Swapping side chains on a minibinder for a DUF3781 protein

The starting design is a helical minibinder of 77 residues that rests its first two helices against the target, a DUF3781 domain-containing protein from Flavobacteriales. All structures and binding effects here are inferred by computation, not observed in experiments.

Target sequence: MKNYKKELIDKIGYTELVYGRIKKKLTLDFTNDKIEELILAIISETDEHDFIKTGKNIYITDNIRNIRLTINSYTNRIITADKLNKIKNAKNKQIS

Starting design: NRERELRREIRDSFVILRYIFREDRNDFREGVRTVVRQYRGNRRIVRYFLNLLESFLEGRDPELSRFIRELRREYLQ

Computed backbone of the complex, before any changes:
């Protein structure tokens, strides 16, 4: 199996539009460099076996930060980042 | 070649703009302006971009279609 995590870390790209989109979707007041650091940390810290390719996109879900990345698998350019906090609250009630 | 790379960049931005279109029409207009200004010295690339947008907006949003025609007039003369 190819090491897609290392390739993605080396080649991930950002369009001019995506910085503003990520800041808005994640409610962050970060510089562009801080956005890139966050994205690389999520890719680095997520097990490659948990990267999910669906169609043209790779989805990387960071359950600690509650962030999912969507990346174009052909160009290695990030499309968006989303917060995923709603589902975890429902699962916690099942235990008690 | 360089033109093919720029067309690829335009298509990547267009993917993002389709998501923005569903969320906020004002953010869409600002995103379109950002891309046009980024490539304003390259008329072929700007025309390619605006053609994609007009095709996408056809039958969907007449106000945004007018906005695109105004940008075409402003940047492509």
């Amino acid at each position: 199996m190819k090491n897609y995590k290392k390739e993605l870390i080396d080649k991930i790209g950002y369009t001019e539009l995506v910085y503003g989109r990520i800041k808005k979707k994640l409610t962050l007041d970060f510089t562009n460099d801080k956005i890139e650091e966050l994205i690389l940390a999520i890719i680095s810290e997520t097990d490659e076996h948990d990267f999910i390719k669906t169609g043209k996109n790779i989805y990387i879900t960071d359950n600690i930060r509650n962030i999912r990345l969507t990346i174009n698998s052909y160009t290695n350019r990030i499309i968006t980042a989303d917060k995923l906090n709603k589902i975890k609250n429902a699962k916690n009630k099942q235990i008690s | 070649n360089r033109e093919r790379e720029l067309r690829r960049e335009i298509r990547d931005s267009f993917v993002i703009l389709r998501y923005i279109f569903r969320e906020d029409r004002n953010d869409f207009r600002e995103g379109v302006r950002t891309v046009v200004r980024q490539y304003r010295g390259n008329r072929r690339i700007v025309r390619y971009f605006l053609n994609l947008l007009e095709s996408f907006l056809e039958g969907r949003d007449p106000e945004l279609s007018r906005f695109i025609r105004e940008l075409r007039r402003e940047y492509l003369q």

Binder I16, L17, T34 and V35 gather around target L17, with I16 also reaching target T15 and V18. Binder V15 and Y19 lie against target I79, Y19 also meets target R21, and R8 rests on target T75. The binder's acids form salt bridges: E9 and D12 with target R77, E23 with target R21 and K25, and D27 with target K24.

Residues belong to the binder unless marked as the target's. Each design is built on and compared with the current lead, initially the starting design, and its swaps carry forward only if it takes the lead.

1. What does G31N do in helix 2? It is predicted to be damaging. G31 only grazes target L17, and with asparagine there the binder has no reliable placement. Adding a side chain may disturb the local fit in this sequence, but there are no new contacts to confirm that.

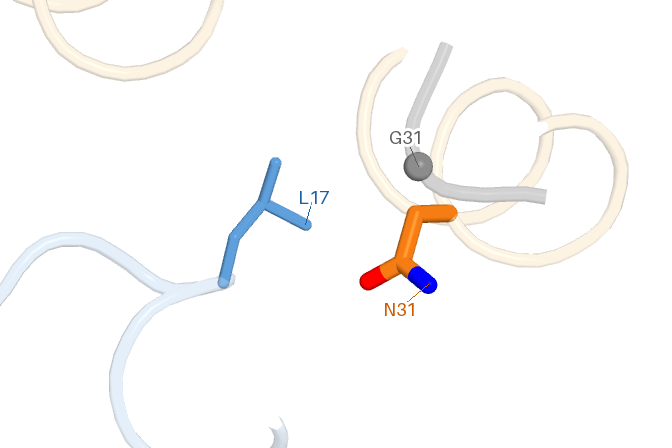
G31N is shown beside target L17, with the old side chain in gray, the new one in orange and the target in blue. Dashes in these pictures mark polar contacts in a single prediction; the discussion ignores those that don't recur across predictions.

2. How do D12E and E23S fare together? The design is a poorer predicted binder. In the current lead, D12 pairs with target R77, and E23 with target R21 and K25. Glutamate keeps the first charge on a longer arm, while serine removes the second. The new binding position is uncertain, and either swap could be responsible.

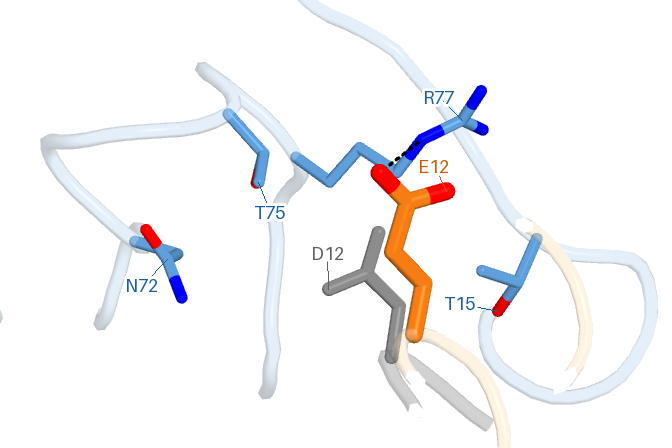
D12E is shown with target T15, N72, T75 and R77.

3. What follows from I16M, which trades one hydrophobic side chain for another? The swap is expected to hurt. I16 nestles against target T15, L17 and V18, whereas the methionine design finds no dependable fit. This patch may prefer a compact, branched side chain to a longer, flexible one.

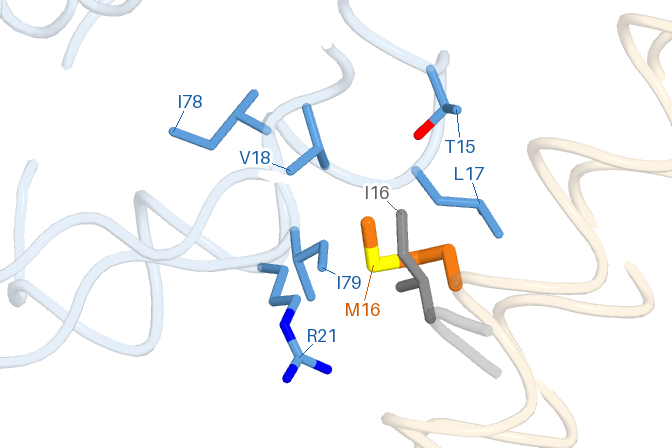
I16M appears among target T15, L17, V18, R21, I78 and I79.

4. What happens when I20V and I68V shorten two isoleucines? The pair is predicted to be beneficial, and this design becomes the current lead. Position 20 brushes target R21 before and after, while position 68, in helix 4, has no lasting target contact in either form. Elsewhere, I16 loses its contact with target T15. The contacts do not explain the gain or single out either swap.

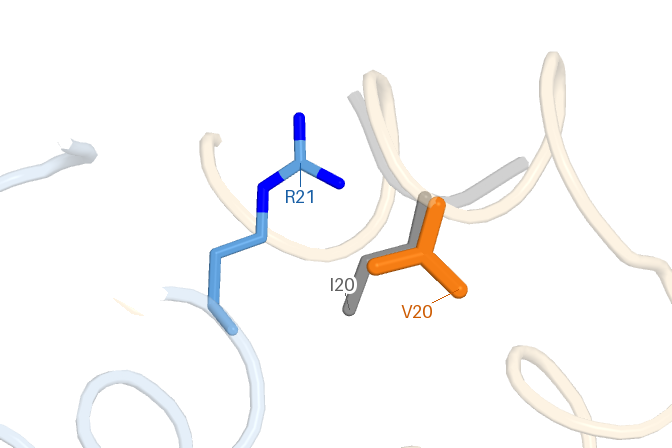
I20V is shown next to target R21.

5. How does the design with D12S and L17V compare? It is a poorer predicted binder. In the current lead, D12 hydrogen-bonds to target N72 and T75 and forms a salt bridge with target R77; serine offers only a hydrogen bond to that arginine. Valine scarcely reaches target L17, against which leucine sits snugly. I16 and V20 gain contacts with target T15 and R21, respectively, but Y19 leaves target R21 and D24 loses a salt bridge to target K24. Lost charge pairing and reduced hydrophobic cover may both contribute.

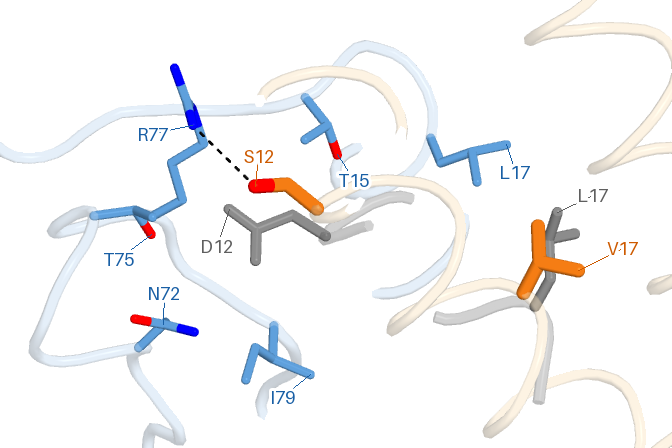
D12S and L17V are shown with target T15, L17, N72, T75, R77 and I79.

6. What is the effect of combining L17Q, Y19Q and Q38H? The set is predicted to be deleterious. Q17 stays against target L17 and adds a hydrogen bond to target R21. Q19 keeps tyrosine's contact with target I79 but trades target R21 for hydrogen bonds to target N57 and N72, and H38 settles more firmly on target E16. However, D12 loses its hydrogen bonds, V15 leaves target I79, and R18 approaches the like-charged target K56. The new polar contacts apparently fail to repay these costs.

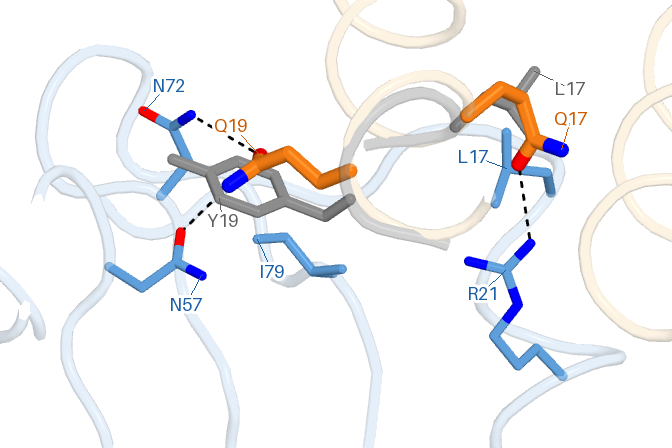
Y19Q and L17Q appear with target L17, R21, N57, N72 and I79, with the old binder laid onto the new pose.

7. Where do V20Q, G31V and Q38H leave the binder? They are expected to hurt badly. The original residues make only glancing contact with target R21, L17 and E16, respectively, and the new design cannot be placed with confidence. All three side chains grow, but nothing identifies which swap does the harm.

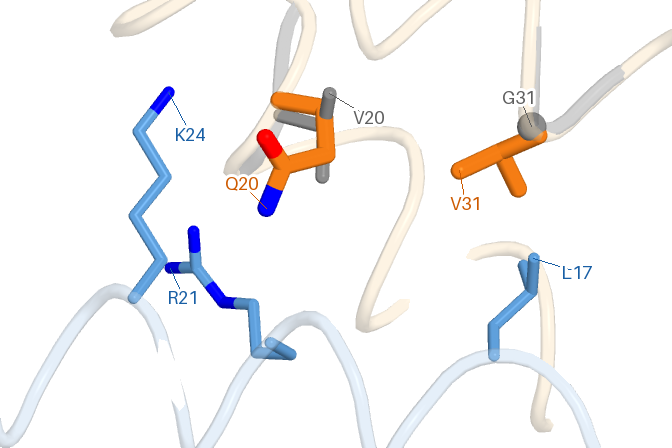
V20Q and G31V appear near target L17, R21 and K24, with the variant laid onto the earlier design's pose.

8. What comes of R33A in helix 2? This swap is predicted to be damaging. Neither arginine nor alanine keeps a steady contact with the target, so the interface offers no explanation. An indirect effect on the binder's own structure is possible.

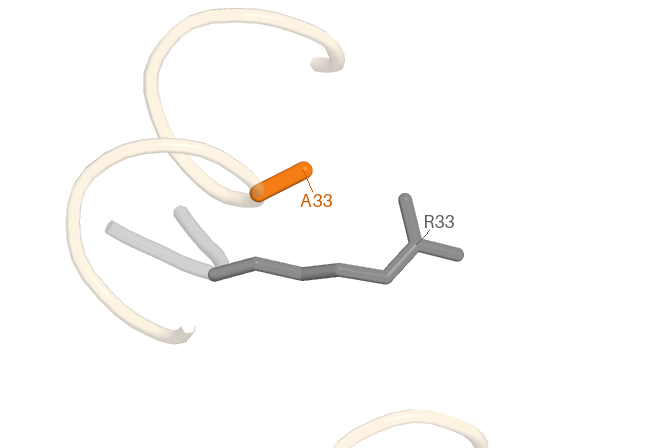
R33A is shown with no target residue close enough to draw.

9. How do V15Y, I16L and Q38N perform as a group? The result is a much poorer predicted binder. In the current lead, V15 touches target I79, I16 fits against target L17, V18 and I79, and Q38 skims target E16. No trustworthy arrangement emerges after the swaps. Tyrosine adds bulk and leucine moves a branch point, either of which might spoil the hydrophobic fit, though neither is tested alone.

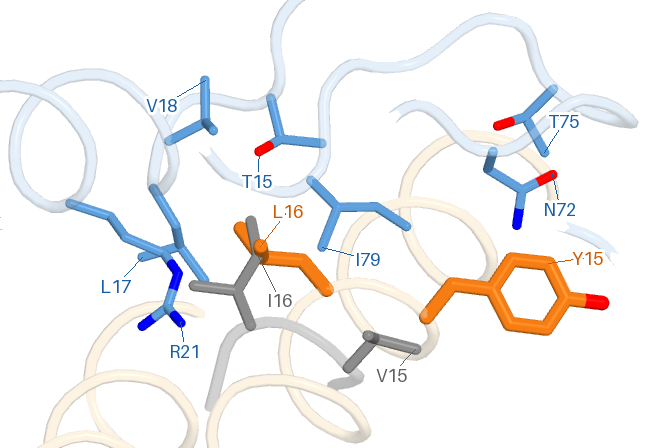
I16L and V15Y are shown among target T15, L17, V18, R21, N72, T75 and I79.

10. What happens with R8Q, G31N and P62A? The combination is predicted to be advantageous and becomes the current lead. N31 now rests against target L17, which glycine only grazes. Position 8 still brushes target R77, position 62 has no steady target contact, and D24 loses its salt bridge to target K24. The added packing might help, but G31N alone is predicted to hurt the starting design, so its effect may depend on the surrounding sequence, and no one swap earns the credit.

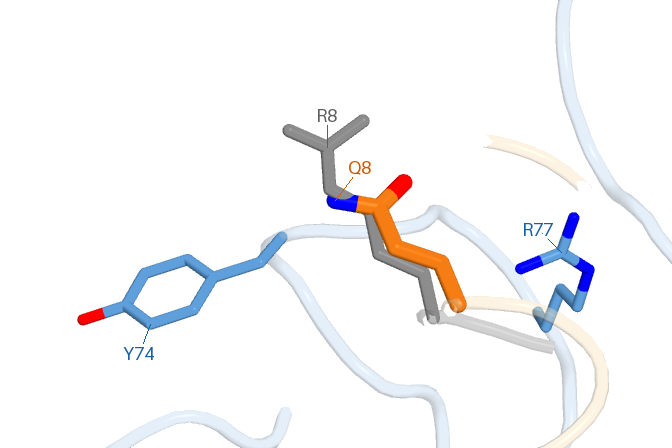
R8Q is shown near target Y74 and R77.

11. What do E5D and T34V change? Together they are predicted to be neutral, and the current lead stays. Either acid at position 5 only skims target R77. Valine gives up threonine's contact with target E16 but still meets target L17, plausibly because the two side chains have similar shapes.

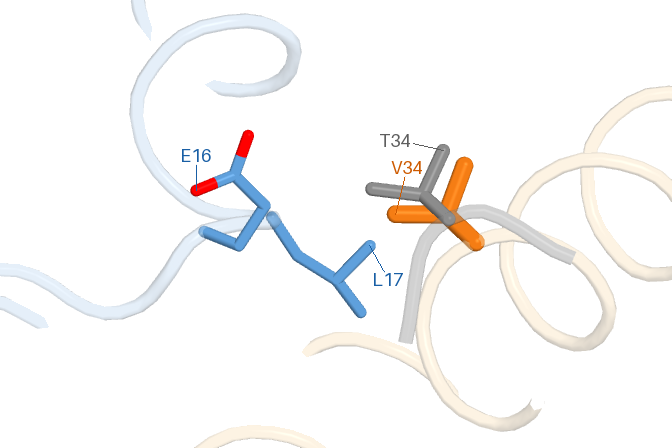
T34V appears beside target E16 and L17.

12. How does the binder respond to R43P in helix 3? The swap is predicted to be tolerated, with no clear gain, and is not kept. Neither residue holds a contact with the target. Proline often disrupts helices, but no such cost is apparent here.

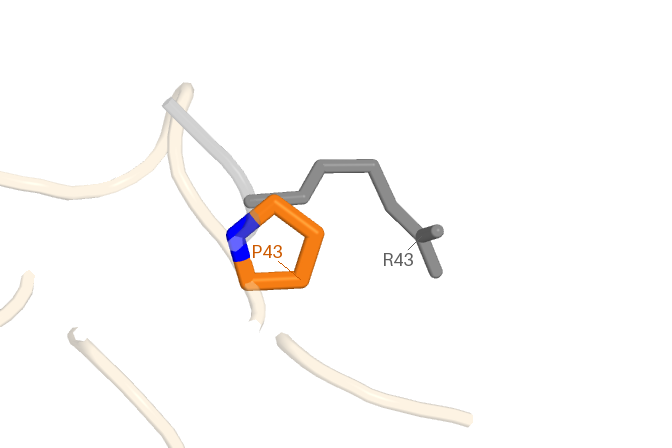
R43P is shown without target residues, as none is near enough to draw.

13. What results from V20T, which replaces a methyl group with a hydroxyl? The design is a better predicted binder and becomes the current lead. Threonine, like valine, makes only light contact with target R21, so no new interaction accounts for the gain. A small, branched, partly polar side chain may suit this spot beside a charged residue.

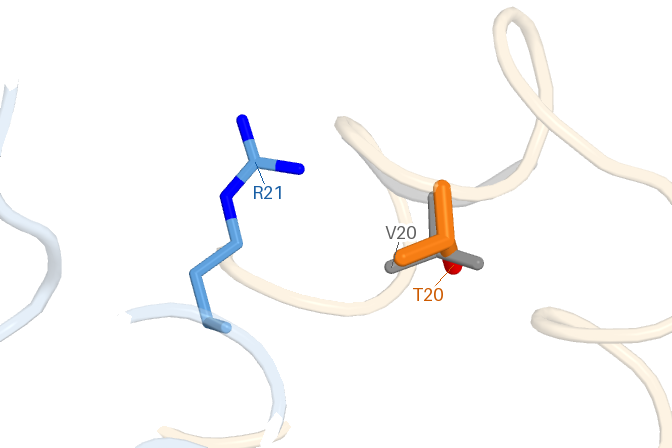
V20T is shown alongside target R21.

14. How do E5A, V15D and R69A work out? They are predicted to be strongly deleterious. Position 5 loses a faint contact with target R77, and position 69 has no steady partner either way. D15 takes valine's place against target I79, putting a charge on a hydrophobic side chain, a plausible but unisolated cause. E9 also packs less closely on target R77, and D12 loses target N72 and I79. Gains elsewhere, including a salt bridge from E23 to target K25, do not appear to compensate.

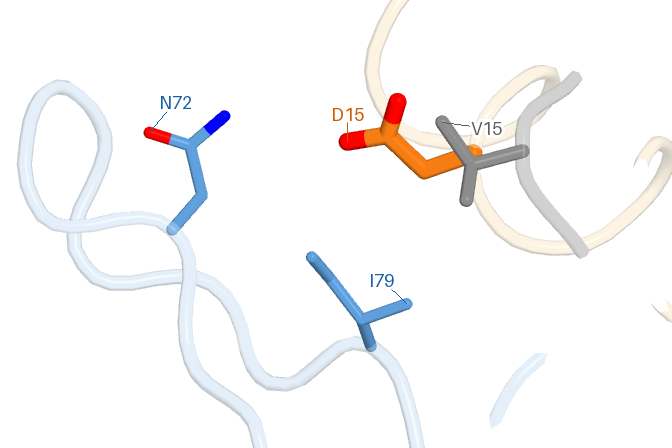
V15D appears with target N72 and I79.

15. What does I16W do at the center of the interface? It is expected to hurt severely. Isoleucine fits among target L17, V18 and R21 in the current lead, while the tryptophan design has no convincing placement. The double ring is probably the wrong size and shape for this space.

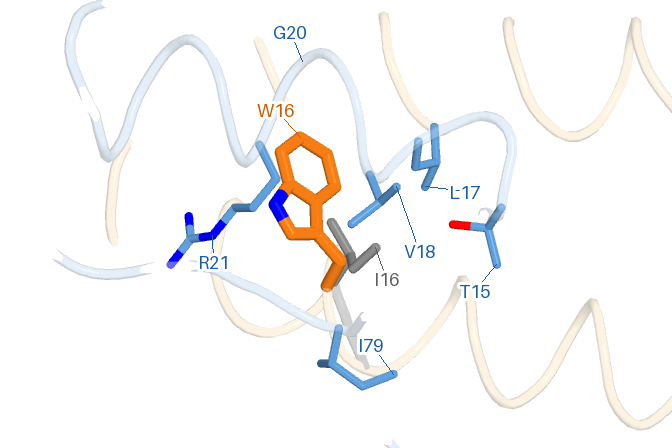
I16W is shown with target T15, L17, V18, G20, R21 and I79, with the variant laid onto the earlier design's pose.

16. How does I16Y fare at the same position? It too gives a far poorer predicted binder. Isoleucine's packing against target L17, V18 and R21 gives way to an uncertain binding position. Together with the other swaps here, this suggests that the site needs isoleucine's particular shape as well as its hydrophobicity.

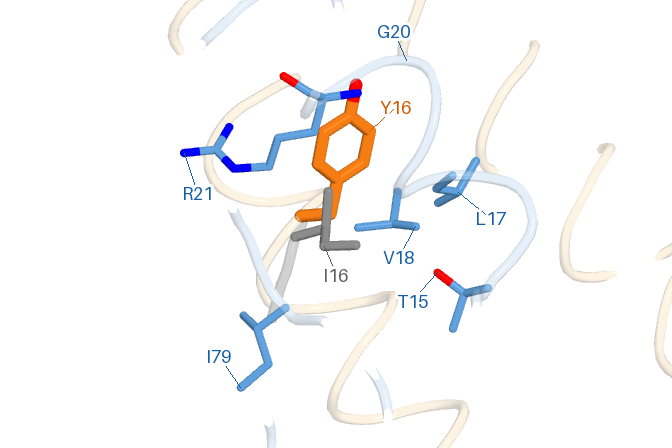
I16Y appears among target T15, L17, V18, G20, R21 and I79.

17. What is the effect of L17I, one position along? It is predicted to be neutral and is not carried forward. Both isomers lie against target L17, suggesting that the position of the branch matters little here when size and hydrophobicity are preserved.

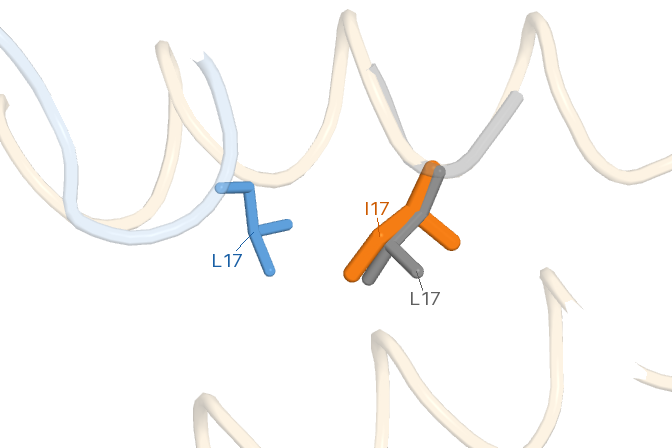
The binder's L17I swap is shown against target L17.

18. What happens when E9Q turns an acid into an amide? The swap is predicted to be highly damaging. Glutamine still lies along target R77 but cannot form glutamate's salt bridge, and D12 loses its contact with target I79. Because the two side chains are nearly the same size, the missing charge is the likely cause.

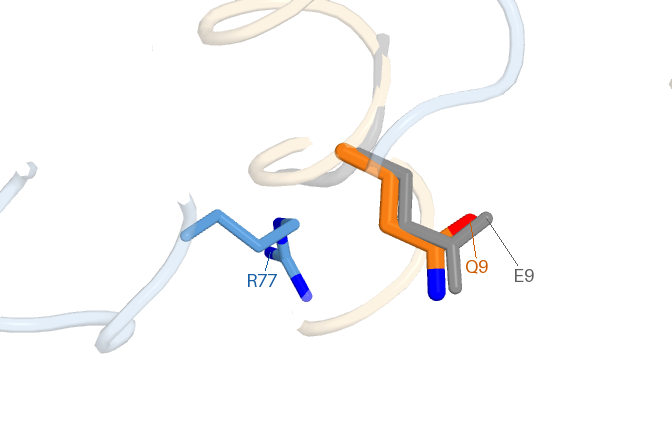
E9Q is shown beside target R77.

The best design overall is design 13, which carries R8Q, I20T (by way of valine), G31N, P62A and I68V. It is a far better predicted binder than the starting design, and its interface is modelled with confidence.

Final design: NRERELRQEIRDSFVILRYTFREDRNDFRENVRTVVRQYRGNRRIVRYFLNLLESFLEGRDAELSRFVRELRREYLQ

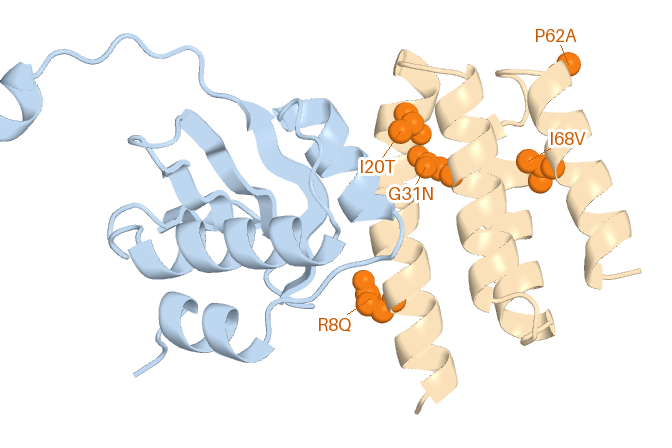
The whole final complex is shown with the target in pale blue, the binder in pale orange and the side chains that differ from the start as orange spheres.

For this target, the predictions favor a closely fitted hydrophobic center flanked by acids. Position 16 is best as isoleucine, set against target L17, V18 and R21. Leucine or isoleucine at position 17 joins S13, N31, T34 and V35 around target L17, while the small, nonpolar V15 covers target I79 and Y19 lies along target R21.

On one flank, the predictions favor E9 and D12 paired with target R77, with D12 also hydrogen-bonding to target N72 and T75; the evidence for charge is clearest at E9. On the other, E23 and D27 pair with target R21 and K24, though neither is tested alone, and the small, polar threonine is preferred at position 20.

The predictions argue against methionine or aromatic rings at position 16, removing the charge at position 9 and, for reasons the contacts do not reveal, alanine at position 33. Less directly, the combined swaps caution against charge or bulk at position 15, replacing D12, and adding hydrogen bonds at the expense of existing packing and polar contacts.